Scientist: The target is the ribosomal processing cysteine protease Prp from Lachnospiraceae.

Target sequence: MIVVTYEKSRESCSLRVEGHAGYAARGSDIVCAAASILFYTLANHLSARKEAEAQVTKRNGDAFLTAKGEEAEKDLALILTGFFLLQESYPEYVRVQKSPITP

Starting minibinder: SSLFDLDDDEDIVNFVIDASEFLADLLKKKGGSKSVKKILKKVVDTLIEILDKASKKSGDAAESFKKGLKQFKDYL

This is the structural model for those sequences.
């Protein structure tokens, strides 16, 4: 299962994409590809804007980004629509969840 | 191959094929939404960038996929 965890606050946001879909054989898993391209698209947009102060970490089966500012939150909101649609199409393979807020 | 496992040019082409299938499915199911069209356009731009970086010397396959992605974007 792919788990997508997001956080939005007034001045920052984060997105983590982790796991494996297990939808199809390696090299042909459309669900993994979809999750990866959604994350890459957000990471590219945030990294192109210096004011977003984007930090991106990627490794096999785990990707994480953080960014700052209202525009970064708008970019995340758009990409989250993509992840919610992915969950709707593949509910057994994708879960989108909000990160718990730390006090 | 697997989530974020893009180590060589052959893996990148397979990744673009799979991602394009996701785009086609999303367009078919939800293509009337302005938000969906925005997502599709941004994802297509990202896929073209990935192909450009991966295949400097390549590859009729890479150029064919870029042309197809550009036509798909124009159709949106």
């Amino acid at each position: 299962m792919i788990v997508v965890t997001y956080e939005k606050s007034r001045e920052s946001c984060s997105l983590r994409v982790e796991g494996h879909a297990g939808y199809a054989a390696r090299g042909s898993d459309i669900v993994c590809a979809a999750a990866s391209i959604l994350f890459y698209t957000l990471a590219n947009h945030l990294s192109a804007r210096k004011e977003a102060e984007a930090q991106v970490t990627k490794r096999n089966g785990d990707a994480f980004l953080t960014a700052k500012g209202e525009e970064a939150e708008k970019d995340l909101a758009l990409i989250l629509t993509g992840f919610f649609l992915l969950q709707e199409s593949y509910p057994e393979y994708v879960r989108v969840q909000k990160s718990p807020i730390t006090p | 191959s697997s989530l974020f496992d893009l180590d060589d040019d052959e893996d990148i082409v397979n990744f673009v094929i799979d991602a394009s299938e996701f785009l086609a499915d999303l367009l078919k199911k939800k293509g009337g939404s302005k938000s969906v069209k925005k997502i599709l356009k941004k994802v297509v731009d990202t896929l073209i960038e990935i192909l450009d970086k991966a295949s400097k010397k390549s590859g009729d396959a890479a150029e064919s996929f870029k042309k197809g992605l550009k036509q798909f974007k124009d159709y949106l």

All structures and binding effects here are predictions from modelled interfaces, not measurements.

What does Leu3Ser, in the binder's N-terminal loop, do in the first round?

Colleague: It gives a large predicted loss. Leu3 rests against the target's Val17, Glu18, Cys32, Ala35 and Ser36 and makes a backbone hydrogen bond with Gly61. With serine, no reliable bound arrangement emerges, probably because a small polar group cannot fill that largely nonpolar site. Leucine stays.

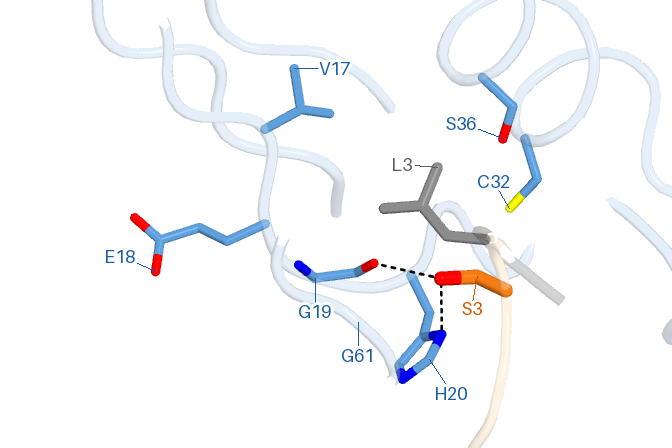
Leu3Ser, with the old side chain gray, the new one orange, and target residues including Val17, Cys32 and Ser36 blue. Here and below, any dashes link polar atoms that lie close in one sampled model; only those that persist from model to model count as bonds in the text.

Scientist: What about Phe22Val in helix 1 with Lys42Ala in helix 2?

Colleague: The calculation strongly disfavors the pair. Valine keeps Phe22's contacts with the target's Ile30 and Ala34 and adds Tyr90, but loses Leu38 and Leu86. Alanine only grazes the target's His45 and Leu78, where Lys42 lies. Both mutations remove packing, so either could be responsible.

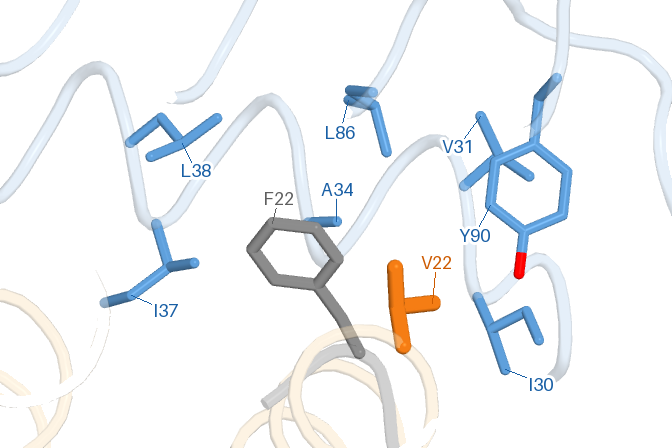
Phe22Val among target residues Ile30, Ala34, Leu38, Leu86 and Tyr90.

Scientist: And Asp5Glu in the loop with Ile39Tyr in helix 2?

Colleague: They come out far behind in the prediction. Asp5 hardly meets the target's Asn60, whereas Ile39 fits against its Leu78 and Thr81. A tyrosine ring may be too bulky there, but the variant's placement is too uncertain to tell.

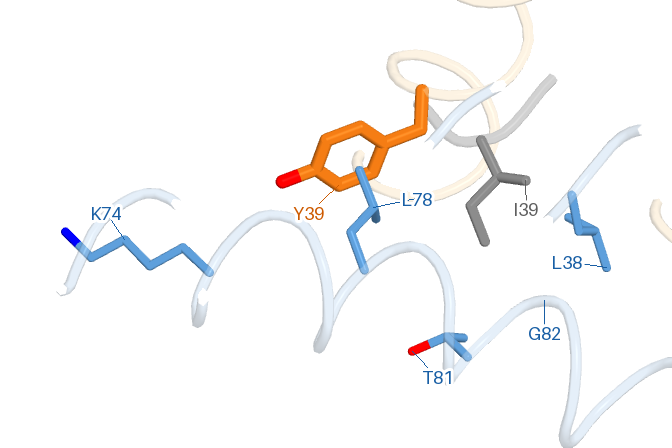
Ile39Tyr laid onto the earlier design's pose, near target residues Leu38, Leu78 and Thr81.

Scientist: How does Leu47Met, in helix 2, fare?

Colleague: It is predicted to diminish binding sharply. Leu47 leans on the target's Ile37, and the methionine variant finds no convincing fit. Both side chains are hydrophobic, so leucine's shape may be what counts.

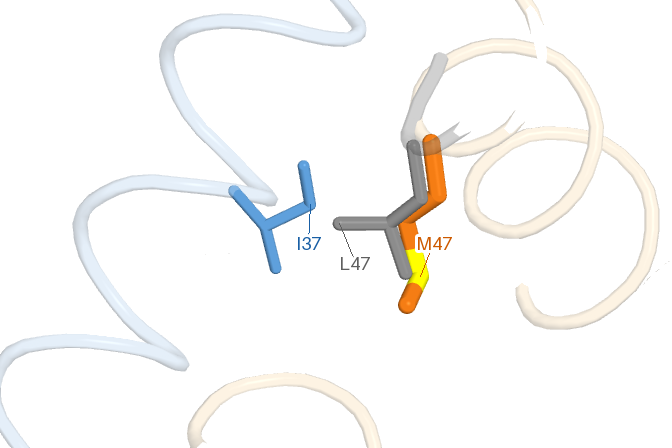
Leu47Met beside the target's Ile37.

Scientist: What happens with Ser2Leu and Leu3Asn together in the loop?

Colleague: There is a predicted loss. Asn3 only brushes the target's Ser36 and Tyr40. Position 2 gives up its hydrogen bond to the target's Asn60, and its new leucine takes over Val17, Ala35, Ser36 and Gly61, former partners of the binder's Leu3. The loop seems to shift to keep a hydrophobic group in that site.

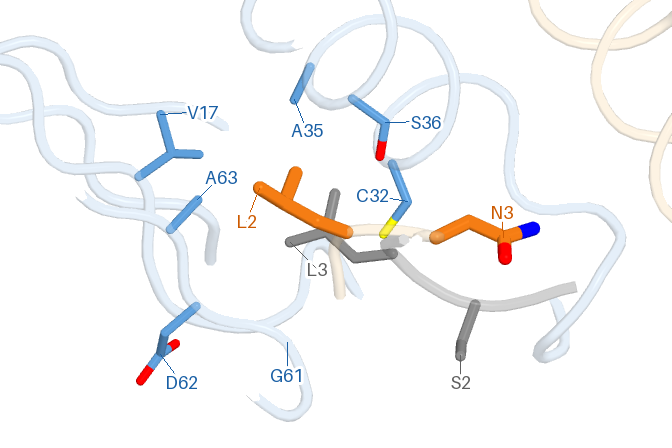
Ser2Leu and Leu3Asn, with the old binder laid onto the new pose, near target residues Val17, Ala35, Ser36 and Gly61.

Scientist: What does Ile50Val do in helix 2?

Colleague: It is disfavored by the calculation. Ile50 just reaches the target's Ile37 and Tyr40, while the shorter valine makes no lasting contact. The binder's Val43 also loses the target's Thr41, so Ile50 may support the packing nearby.

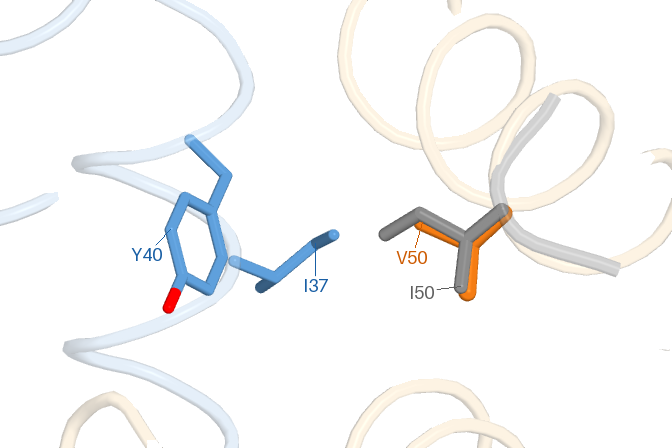
Ile50Val with the target's Ile37 and Tyr40.

Scientist: And Leu6Ala in the loop combined with Phe22Thr in helix 1?

Colleague: That is predicted to destabilize the complex greatly. Leu6 covers the target's Tyr40, and Phe22 sits among its Ile30, Ala34, Leu38 and Leu86. The variant cannot be placed reliably. Both replacements would presumably bury less nonpolar surface, though their effects cannot be separated.

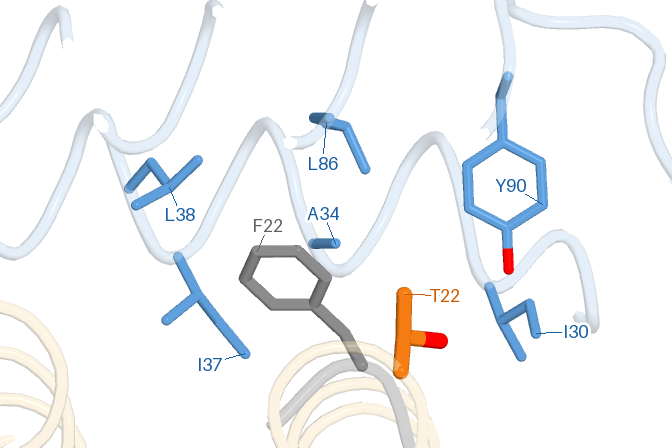
Phe22Thr amid target residues Ile30, Ala34, Leu38 and Leu86.

Scientist: What about Ser1Asp, at the binder's tip?

Colleague: It comes out behind in the prediction. Ser1 skims the target's Arg26, Gly27 and Asp29. Aspartate forms a salt bridge with that arginine, but the binder's Ser2 loses its hydrogen bond to the target's Asn60. A charge pair at a flexible end may not repay disturbing the loop.

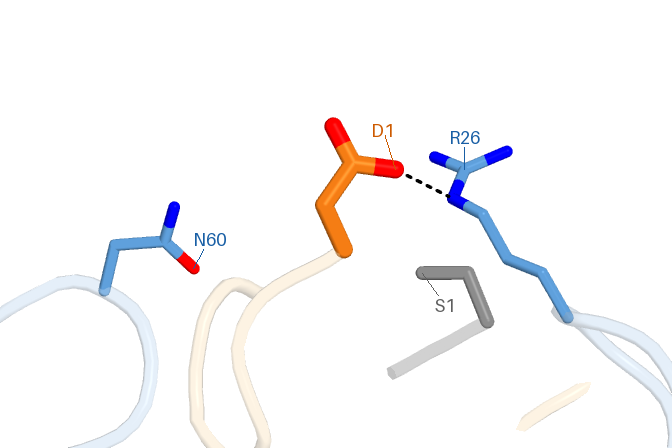
Ser1Asp, with the old binder laid onto the new pose, near the target's Arg26 and Asn60.

Scientist: How do Ile39Tyr and Leu47Ile do together in helix 2?

Colleague: They bring a large predicted loss. The original residues meet the target at Leu78 and Thr81, and at Ile37, respectively, and the variant has no trustworthy bound structure. Ile39Tyr is again a suspect, but isoleucine's branching near the backbone could also spoil the fit at position 47.

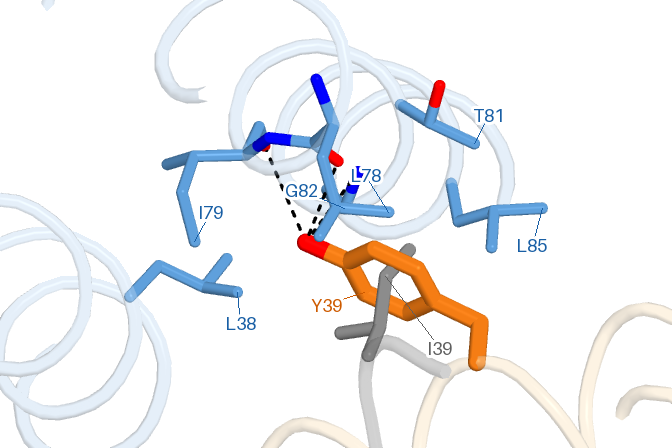
Ile39Tyr with target residues Leu38, Leu78, Thr81 and Leu85.

Scientist: And Glu21Thr in helix 1 with Ile39Ser in helix 2?

Colleague: The pair is heavily disfavored by the calculation. Glu21 lies along the target's Ile30, which threonine may be too short to reach, and serine would offer the target's Leu78 little nonpolar surface. With no dependable model of this complex, both explanations are tentative.

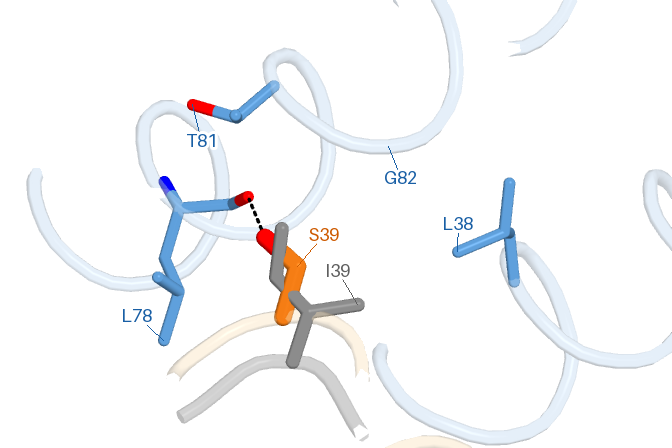
Ile39Ser near target residues Leu38, Leu78 and Thr81.

Scientist: What does Phe15Val do in helix 1?

Colleague: It is predicted to diminish binding greatly. The Phe15 ring spans the target's Ala33, Ser36, Ile37 and Tyr40 along one helix face. Valine probably cannot cover that stretch, and the variant settles into no clear position.

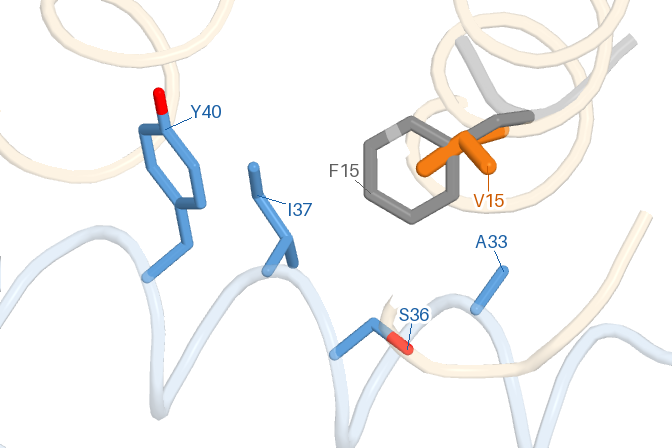
Phe15Val facing target residues Ala33, Ser36, Ile37 and Tyr40.

Scientist: How about Leu47Val in helix 2?

Colleague: It falls far behind in the prediction, leaving the binding mode uncertain. Valine may not reach the target's Ile37 as leucine does. Since the longer methionine also loses, the position appears to need a particular shape.

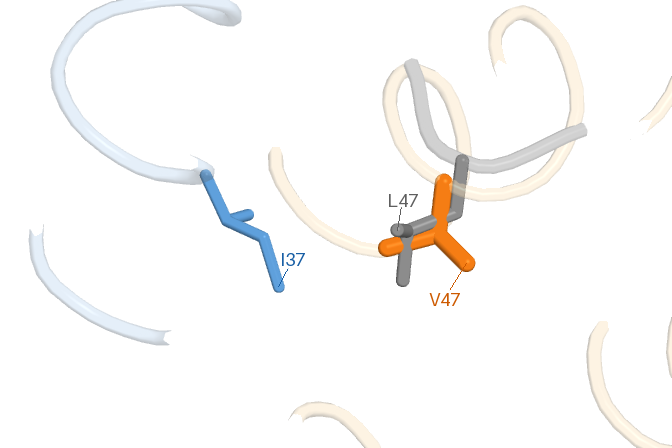
Leu47Val next to the target's Ile37.

Scientist: What comes of Ser1Asn at the tip with Lys42His in helix 2?

Colleague: A large predicted loss. Asn1 lacks even serine's faint contacts. Histidine keeps the target's His45 but loses Leu78, which lysine's long carbon chain may reach more easily. These modest changes do not fully explain so large an effect.

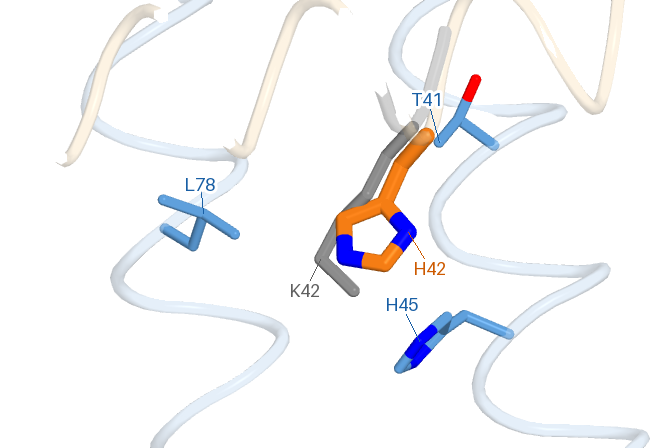
Lys42His with target residues Thr41, His45 and Leu78.

Scientist: And Phe15Tyr in helix 1?

Colleague: It is predicted to destabilize the complex severely. The added hydroxyl bonds to the backbone of the target's Ile37, and the binder's Leu3 gains a backbone hydrogen bond to the target's Ser36. However, the ring loses the target's Tyr40, and the binder's Ser2 lets go of Asn60. Accommodating a polar group may pull the ring out of place.

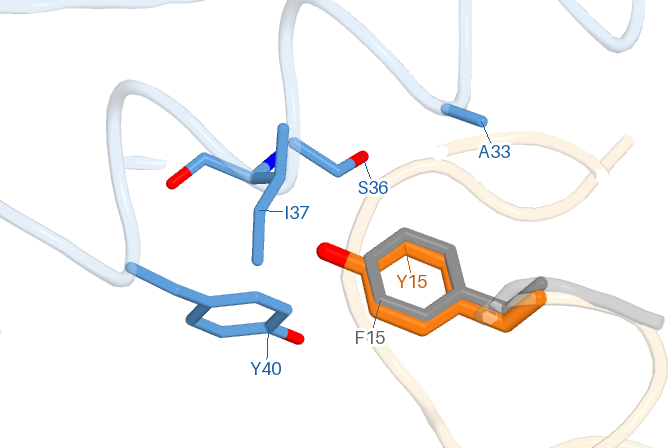
Phe15Tyr against target residues Ala33, Ser36, Ile37 and Tyr40.

Scientist: What does Leu3Asn do alone in the loop?

Colleague: The calculation strongly disfavors it. As with serine, removing leucine from the site around the target's Val17 and Cys32 leaves no credible docking. The loss is smaller when Ser2Leu accompanies it, supporting the idea that a neighboring leucine can partly stand in.

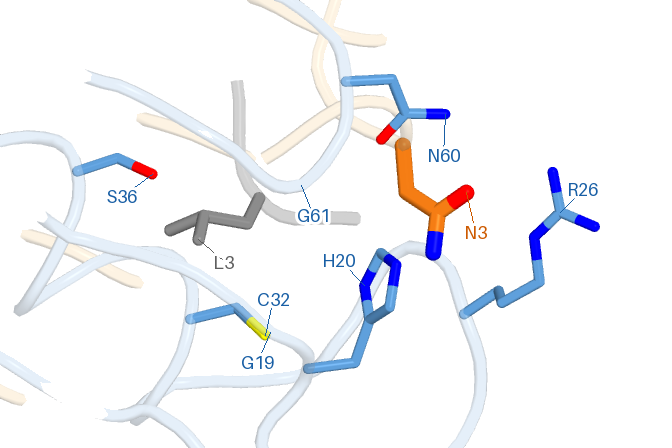
Leu3Asn laid onto the earlier design's pose, near target residues Cys32, Ser36 and Gly61.

Scientist: What about Asp18Met and Lys30Ile, both in helix 1?

Colleague: They come out behind in the prediction, so the starting sequence remains the best design so far. Asp18 touches the target's Ser28, and methionine extends this to Gly27, Asp29, Ile30 and Ala33. The new isoleucine keeps the target's Leu85 but forfeits lysine's salt bridge to Glu88. That, or accompanying shifts in the binder's loop contacts, may outweigh the added packing.

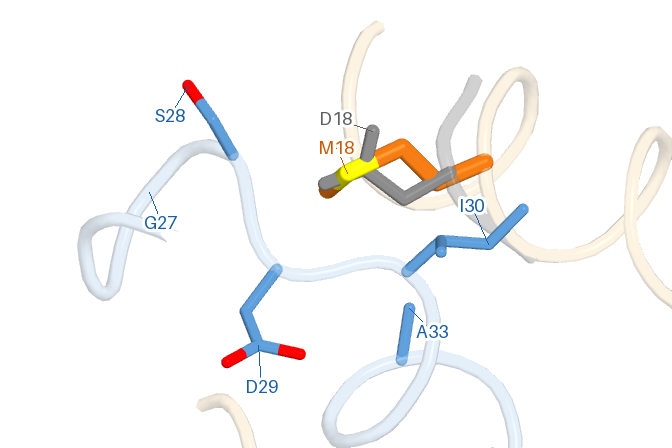
Asp18Met alongside target residues Gly27, Ser28, Asp29, Ile30 and Ala33.

Scientist: And Phe4Tyr in the loop with Val43Leu in helix 2?

Colleague: They give a large predicted gain, and both are carried forward. Phe4 lies against the target's Val17, Ser36, Phe39, Tyr40 and Ala63. Tyrosine instead meets the target's Gly27, Cys32 and Ala33, with its hydroxyl bonding to the backbone of Ser28 and Asp29. Leu43 keeps valine's contacts with the target's Ile37 and Thr41 and adds Leu38, which the binder's Phe22 relinquishes. The binder's Ser2 also moves from the target's Asn60 to Val17 and Glu18. New loop anchoring and fuller helix packing could both help, but neither mutation is tested alone.

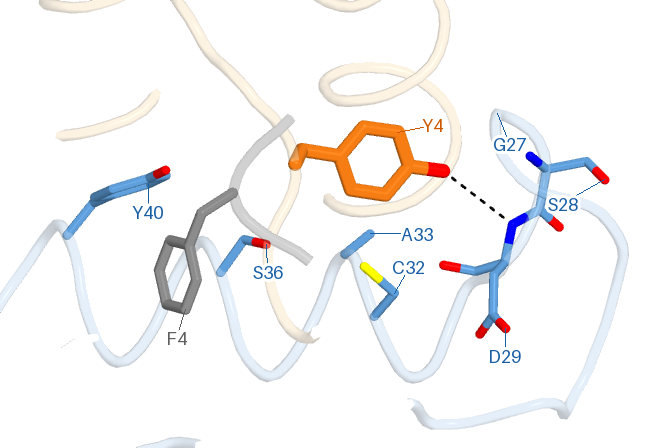
Phe4Tyr with target residues Gly27, Ser28, Asp29, Cys32 and Ala33.

Scientist: On that background, what does Ser2Phe do in the loop?

Colleague: It is predicted to boost binding, giving a new best design so far. Serine's hydroxyl bonds to the backbone of the target's Val17 and Gly61. Phenylalanine trades those bonds for packing among the target's Ile2, Val17, Cys32, Ala35, Ser36 and Ala63, keeping a backbone hydrogen bond to Gly19. The binder's Leu3 leaves the target's Ala35 and Phe39 and gains Lys58. Filling the nonpolar site with a ring probably outweighs the lost polar contacts.

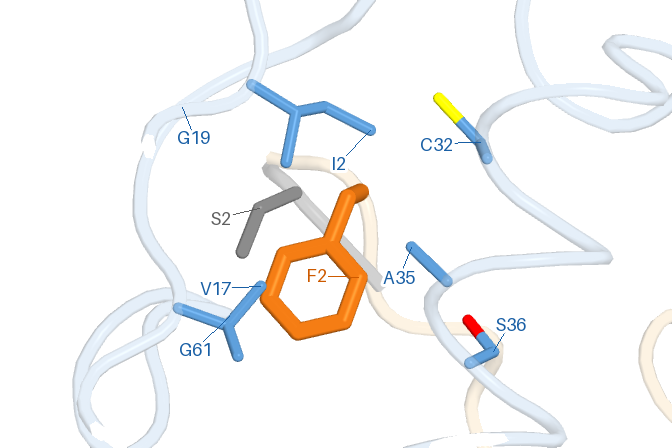
Ser2Phe among target residues Ile2, Val17, Cys32, Ala35 and Ser36.

Scientist: How does Leu47Ala fare in helix 2?

Colleague: It lands far behind the best design so far in the prediction, so leucine stays. Alanine scarcely reaches the target's Ile37, consistent with a need for leucine's length and shape.

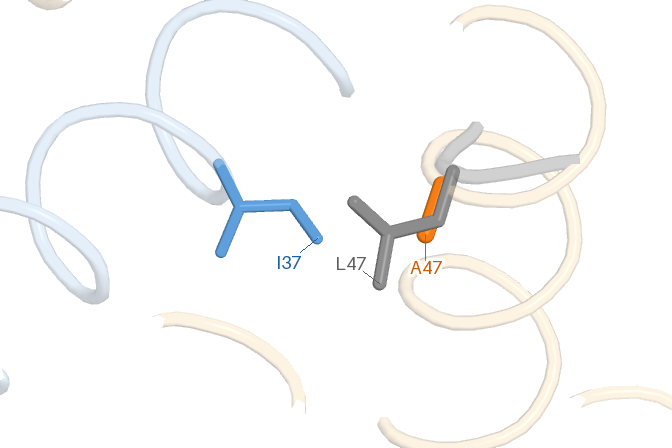
Leu47Ala opposite the target's Ile37.

Scientist: Which design is best overall?

Colleague: The one carrying Ser2Phe, Phe4Tyr and Val43Leu. It comes out far ahead of the start in the prediction, with a confidently modelled interface.

Final sequence: SFLYDLDDDEDIVNFVIDASEFLADLLKKKGGSKSVKKILKKLVDTLIEILDKASKKSGDAAESFKKGLKQFKDYL

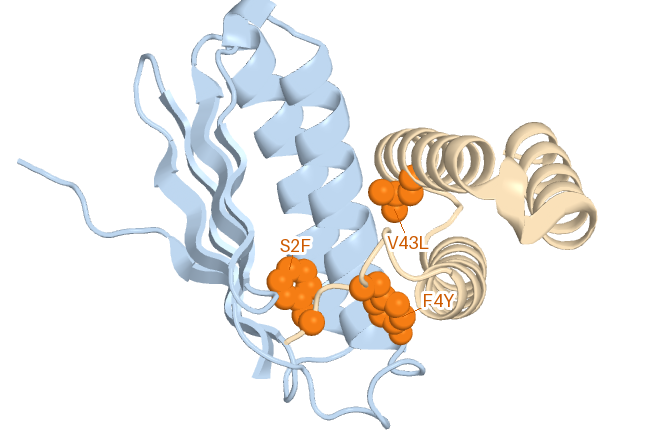
The whole final complex, with the target pale blue, the binder pale orange, and side chains that differ from the start as orange spheres.

Scientist: So what does this target want from a binder?

Colleague: The predictions favor a loop that puts a large hydrophobic side chain into the site around the target's Val17, Cys32 and Ala35. The binder's Phe2 does this, with Leu3 packing alongside and Tyr4 bonding to the target's loop backbone, though the evidence for Tyr4 is shared with Leu43.

On the binder's helices, they favor closely fitted nonpolar groups: Phe15, Leu43 and Leu47 around the target's Ile37, with isoleucine retained at binder position 50. Keeping the binder's Phe22 and Ile39 on their hydrophobic patches, Lys42 by the target's Leu78 and Lys30 by its Glu88 also looks preferable, although those were only changed in pairs.

The predictions argue against small polar residues at binder position 3, a smaller or hydroxylated side chain at 15, and even conservative replacements at 47. An added hydrogen bond or salt bridge does not ensure a predicted gain when existing contacts are lost along the way.